A phenylalanine on a strand of the target, a HIRAN domain-containing protein, sits amid the site considered here, a surface of strands and adjoining loops. An 85-residue minibinder meets this surface with its first two helices.

Target sequence: MYITISGMGHYLGMDVFRLGQILFLEKEESNQHDVEAIKVCMEGGAQIGYVANSTYTRAIGTYSAGYIYRDFERTAKAKVAFITHDMVIAELLVETKAQ

Starting binder sequence: PTRKEQLILSIESFIEVVREEGTLDKLVRTNMHILGFVVRHAFPNMFHEEGRELKKLREDFANGKATKQDVINFLKDFIEEIKAA

Predicted complex (target, then binder):
């Protein structure tokens, strides 16, 4: 399952992302404008974006924040798979407990 | 890194995903779909033939007419075309 990272311009920009980097996802339950908001943070805790939740910000073949919201309780990890000039795509690393 | 370098690095990373033992066919198909979008997004005026070939290969892979090795071979060839452009 893959996600799009958006909003980088409000934080540290594109230059902080590397292929294979582990990103830290955290639900932003205090967000009054988006009840499905998921922050994306780098190791060390700095926020670097959000999981995209709109068809305008989401790459084809990726899942929205609202779609994955129920797949984890509070936090999750993702691994960077593709980087463009203005877009980052990552693989959601969900632990499989039912196997 | 330049747009070319980012794309090449992303494709190299994708090749390693395909090589990993136990990688699901669904994961390979999903990465092929995303790569098609990434190429059009980063280079809207280039690689149109390669994009069509990728779509055909994804269909063949989904139908059992192409293998993981066929995917790897296409990706390696594509890297060389990106370097040459």

All structures and effects on binding are computational predictions, and none has been checked by measurement. Each trial makes one change to the parent, the best design up to that point.

## Trial 1: L27T

The predicted affinity conferred by L27T far exceeds that of the parent. The leucine in helix 2 rests against target Y2, whereas threonine only grazes it. The contacts do not explain the gain, although a smaller, more polar residue may suit this edge of the interface. L27T is carried forward.

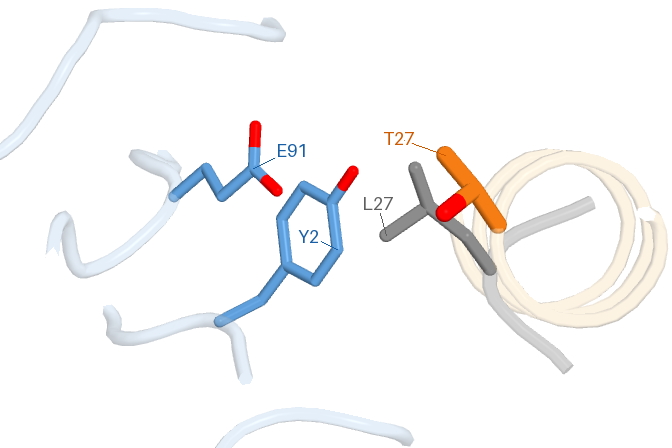
L27T beside target Y2 and E91, with the old side chain in gray, the new one in orange and target residues in blue. Throughout, dashed lines are the polar contacts of just the one model drawn; the discussion ignores those that don't recur across predictions.

## Trial 2: V38Y

For V38Y, the predicted call is greatly reduced binding. The valine in helix 2 fits against target F82 and T84, and with tyrosine the binder cannot be placed reliably. The large ring probably exceeds the space available.

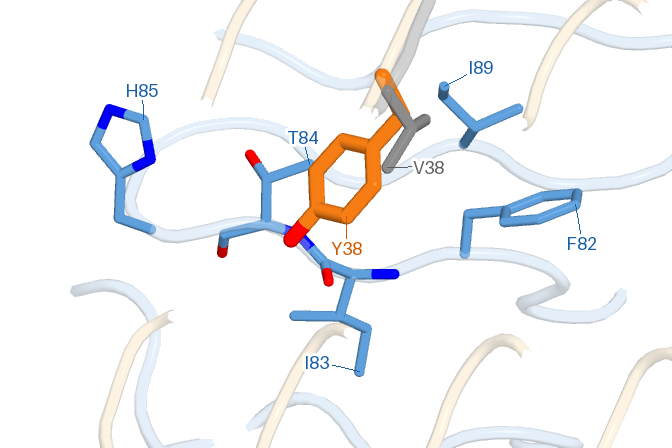
V38Y laid onto the parent's pose, with target F82, I83, T84, H85 and I89.

## Trial 3: R3P

For R3P, binding is expected to fall sharply. The arginine near the start of helix 1 lies against target H85, while proline makes no lasting contact. Binder H41 also loses its contact with H85, suggesting that the arginine helps keep this target loop engaged.

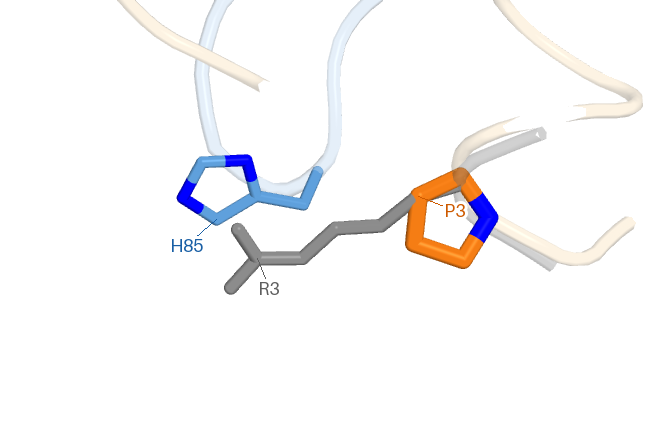
R3P beside target H85.

## Trial 4: L35Y

If the binder undergoes L35Y, its complex with the target is predicted to form far less readily. The leucine in helix 2 makes a nonpolar contact with target F82, and the variant has no well-defined binding mode. A rigid ring with a hydroxyl may fit poorly against the phenylalanine.

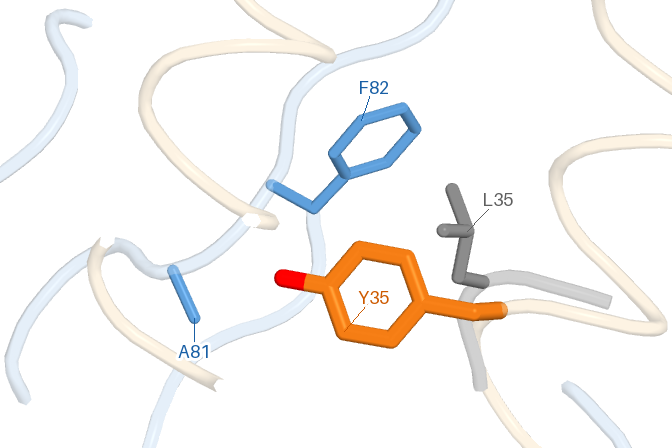
L35Y beside target A81 and F82.

## Trial 5: F37N

F37N merits attention because it severely impairs modelled binding. The phenylalanine in helix 2 covers target loop residues A59, I60 and M87. Asparagine keeps only I60, adding a hydrogen bond to its backbone. Binder H33 also parts from target I60, and binder H41 from target T84 and H85. The new bond apparently cannot replace the broad nonpolar surface.

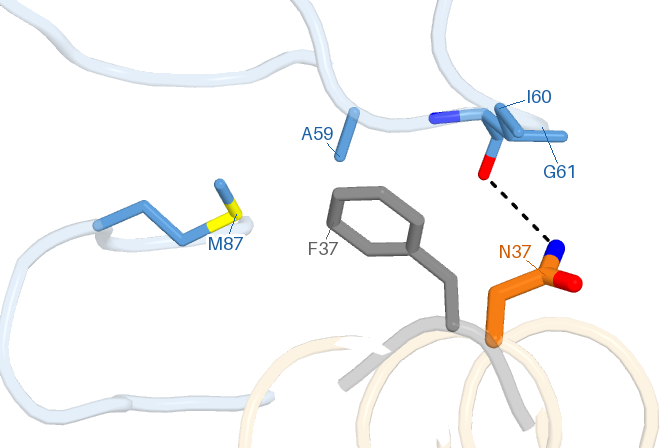
F37N with target A59, I60, G61 and M87.

## Trial 6: N31Y

If N31Y is tested, it is expected to come out far behind the parent. The asparagine in helix 2 hydrogen-bonds to target Y2 and touches F82. Tyrosine contacts both and reaches target A81, but the hydrogen bond disappears, as does a contact between binder S13 and target L19. Added bulk seems a poor substitute for this polar interaction.

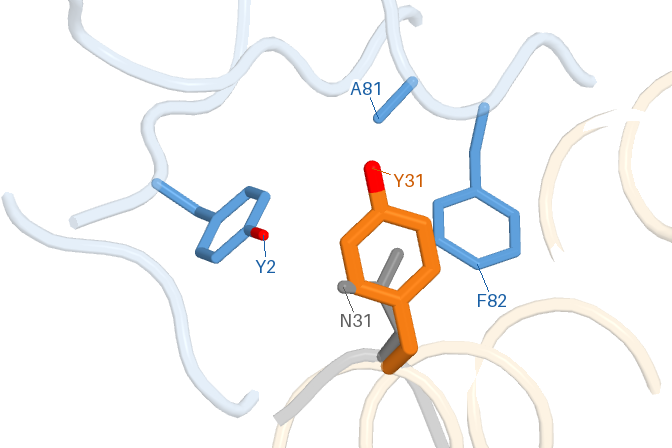
N31Y with target Y2, A81 and F82.

## Trial 7: S10N

The computed affinity conferred by S10N exceeds that of the parent. At this helix 1 position, both residues lie against target F82 and hydrogen-bond to the backbone of target I83. The unchanged partners leave the gain unexplained, though the longer amide may reach the strand with better geometry. S10N joins L27T in the parent.

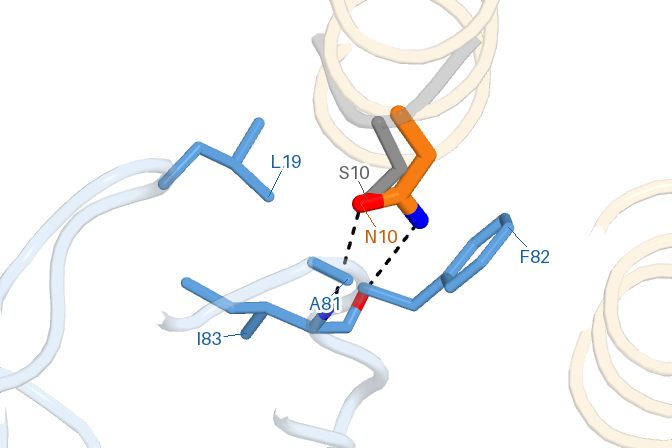
S10N with target L19, A81, F82 and I83.

## Trial 8: R3T

The prediction for R3T is much weaker binding. Threonine gives up the arginine's contact with target H85 and finds no stable replacement, while binder H41 loses a contact it makes with target M87 in the parent. Since threonine and proline both fare badly, loss of the long arginine side chain is a likelier cause than any backbone effect peculiar to proline.

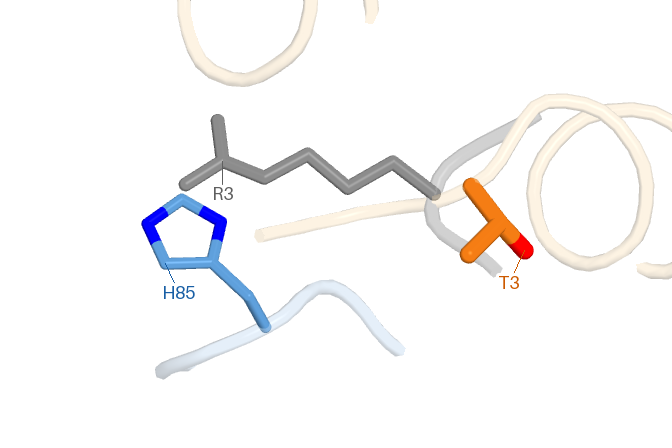
R3T beside target H85.

## Trial 9: N10F

For N10F, binding is expected to drop steeply. The asparagine touches target F82 and bonds to the I83 backbone, whereas the variant has no dependable placement on the target. A phenylalanine side chain cannot make that hydrogen bond and may also crowd the strand.

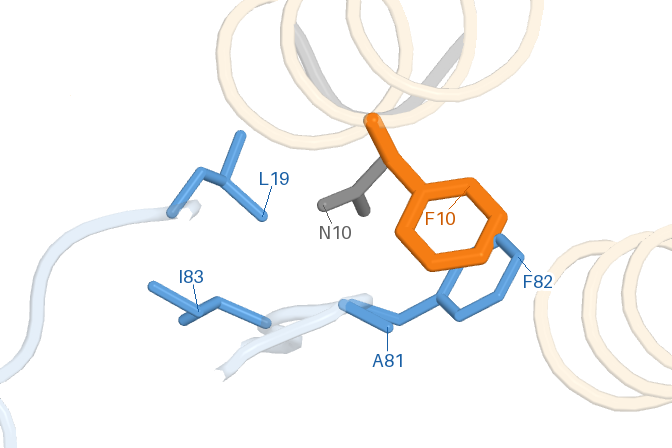
N10F laid onto the parent's pose, with target L19, A81, F82 and I83.

## Trial 10: H41S

With H41S, the complex is predicted to form far less readily. The histidine in helix 2 nestles against target T84, H85 and M87 and hydrogen-bonds to D86. With serine, the arrangement of the complex becomes uncertain. Although polar, serine is probably too short to span this loop.

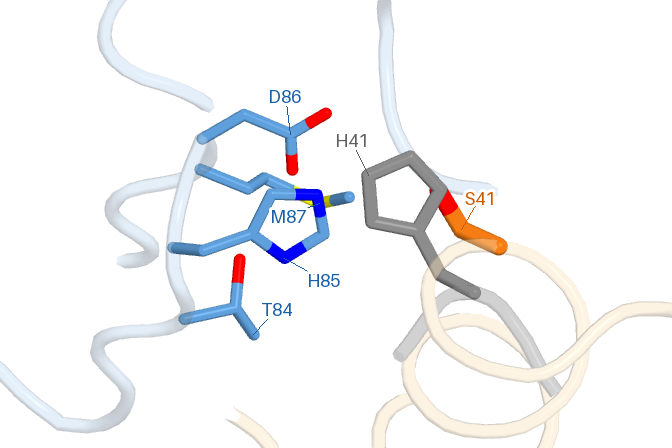
H41S with target T84, H85, D86 and M87.

## Trial 11: F37Q

F37Q is of interest because it greatly weakens predicted binding. Glutamine retains contact with target I60 but relinquishes A59 and M87. Binder H33 again loses target I60, and binder H41 loses target H85. Amides of both lengths thus fall short, which suggests that this patch needs a large hydrophobic partner.

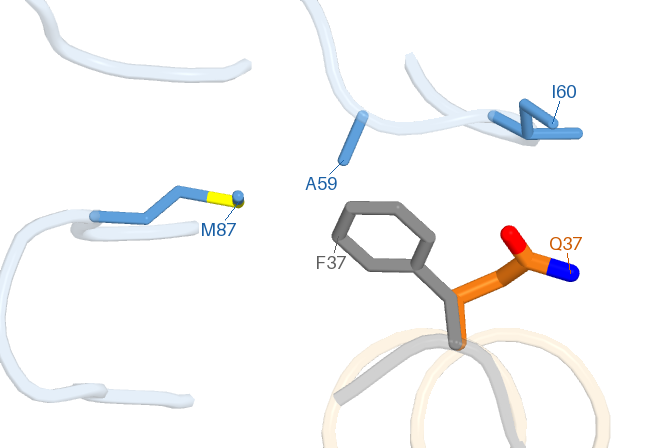
F37Q with target A59, I60 and M87.

## Trial 12: N10Y

In a test, N10Y is predicted to finish far behind the parent. No convincing bound arrangement replaces the asparagine's contacts with target F82 and the I83 backbone. Tyrosine can form hydrogen bonds yet suffers as phenylalanine does, pointing to ring size or shape as the likely difficulty.

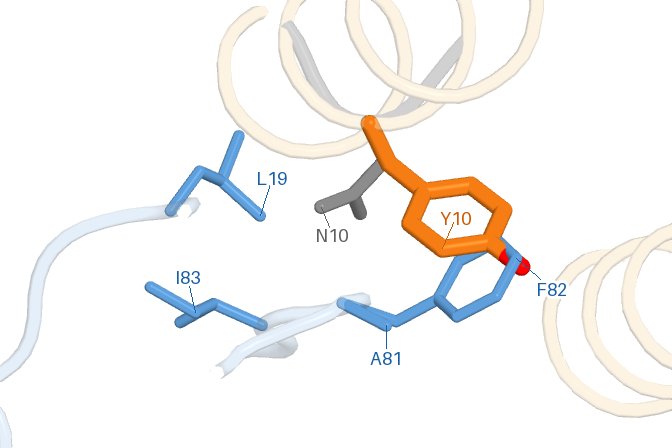
N10Y laid onto the parent's pose, with target L19, A81, F82 and I83.

## Trial 13: I34L

The predicted affinity conferred by I34L roughly equals that of the parent. Either isomer projects from helix 2 onto target Y2, G61, F82 and I89, although with leucine binder H33 loses its contact with target I60. This hydrophobic patch appears to tolerate different branching at constant size. The parent keeps I34.

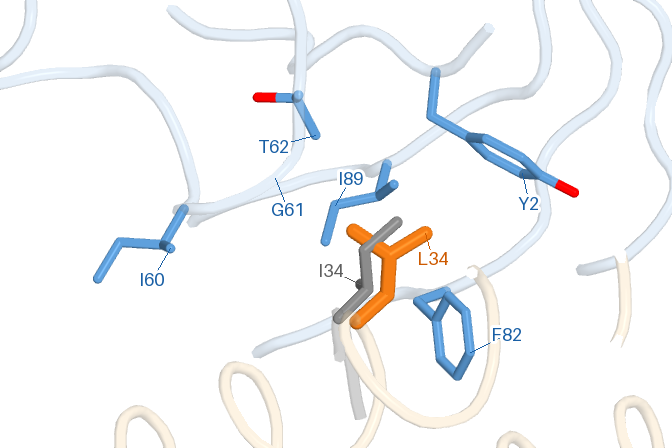
I34L with target Y2, I60, G61, T62, F82 and I89.

## Trial 14: Q6K

For Q6K, the computed result is a large reduction in binding. The glutamine in helix 1 lies against target I83, while lysine only brushes I83, T84 and H85. A flexible, charged side chain may settle less well on the nonpolar isoleucine than a neutral one does.

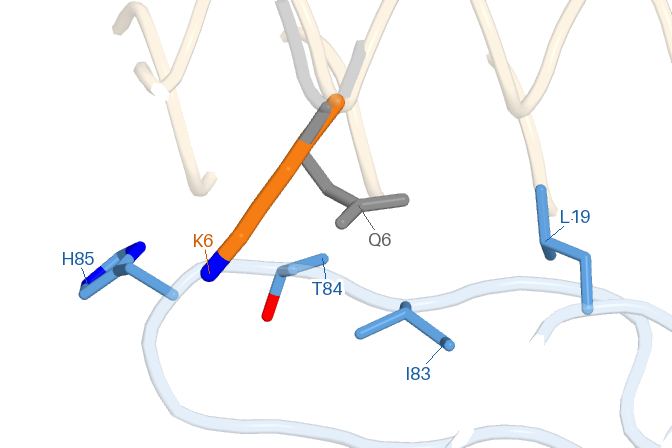
Q6K with target L19, I83, T84 and H85.

## Trial 15: L9F

For L9F, binding is expected to fall markedly. Both residues at this helix 1 position make only glancing contact with target L19, so the contacts do not account for the loss.

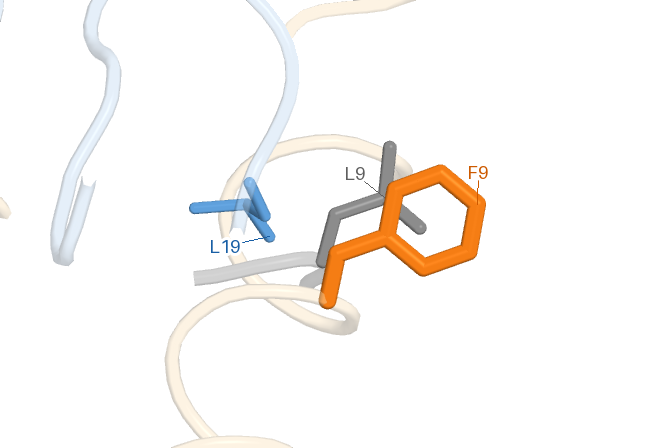
L9F beside target L19.

## Trial 16: V38A

If the binder carries V38A, the modelled complex forms much less readily. Alanine loses the valine's contact with target F82 and scarcely reaches T84. Together with V38Y, this suggests a closely sized space that alanine underfills and tyrosine overfills.

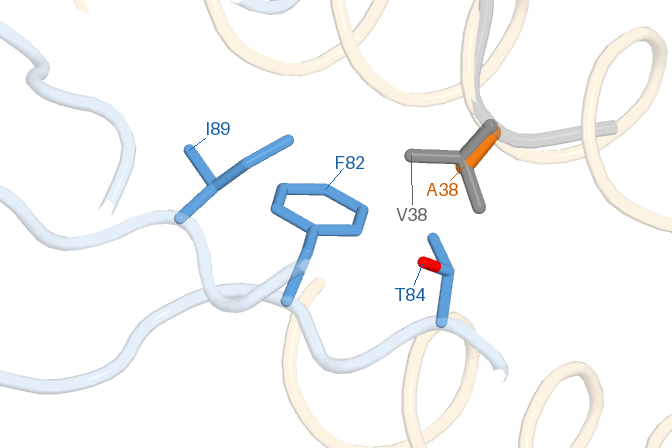
V38A with target F82, T84 and I89.

## Trial 17: A42K

A42K deserves note because it strongly impairs predicted binding. The alanine in helix 2 just touches target H85, and the lysine variant cannot be positioned with confidence. A long, charged side chain may obstruct the approach to this loop, despite the acidic target D86 nearby.

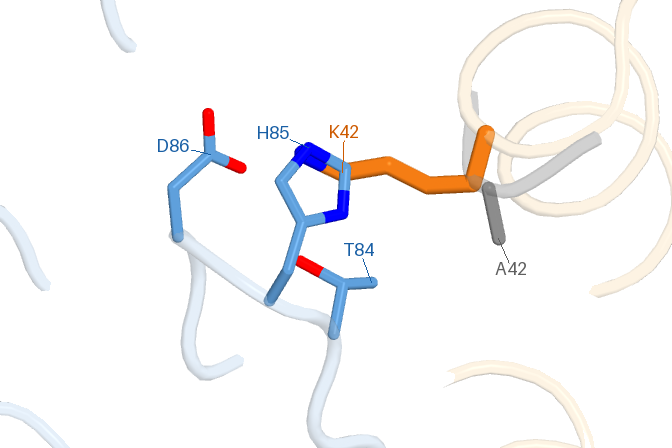
A42K laid onto the parent's pose, with target T84, H85 and D86.

## Final design and target preferences

The best design combines L27T and S10N. It is predicted to bind far better than the starting design, and its interface is modelled with confidence.

Final binder sequence: PTRKEQLILNIESFIEVVREEGTLDKTVRTNMHILGFVVRHAFPNMFHEEGRELKKLREDFANGKATKQDVINFLKDFIEEIKAA

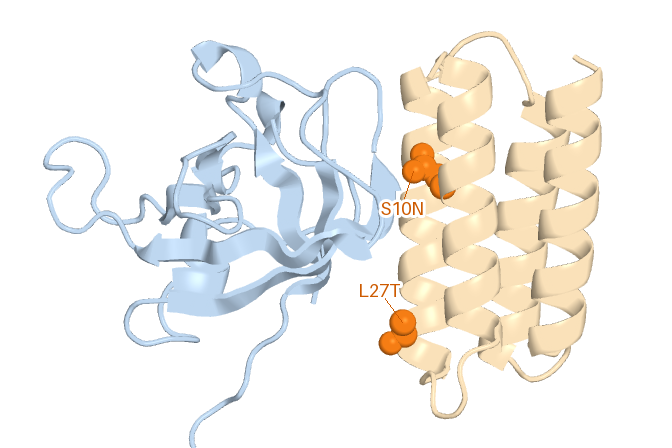
The whole final complex, with the target in pale blue, the binder in pale orange and the side chains changed by L27T and S10N as orange spheres.

The predictions favor a closely fitted hydrophobic face on helix 2. Binder I34, L35 and V38 surround target F82, with leucine equally acceptable at position 34, while binder F37 spreads its ring over target A59, I60 and M87.

Around this face, they favor specific hydrogen bonds: binder N10 to the target I83 backbone, binder N31 to target Y2, and binder H41 to target D86. On helix 1, the long R3 and neutral Q6 are preferred against target H85 and I83, respectively. Threonine is preferred to leucine at binder position 27, even though it makes less contact.

The predictions disfavor tyrosine at binder positions 10, 31, 35 and 38, phenylalanine at 9 and 10, and lysine at 6 and 42. They also argue against amides at 37 and against shortening the side chains at 3, 38 and 41.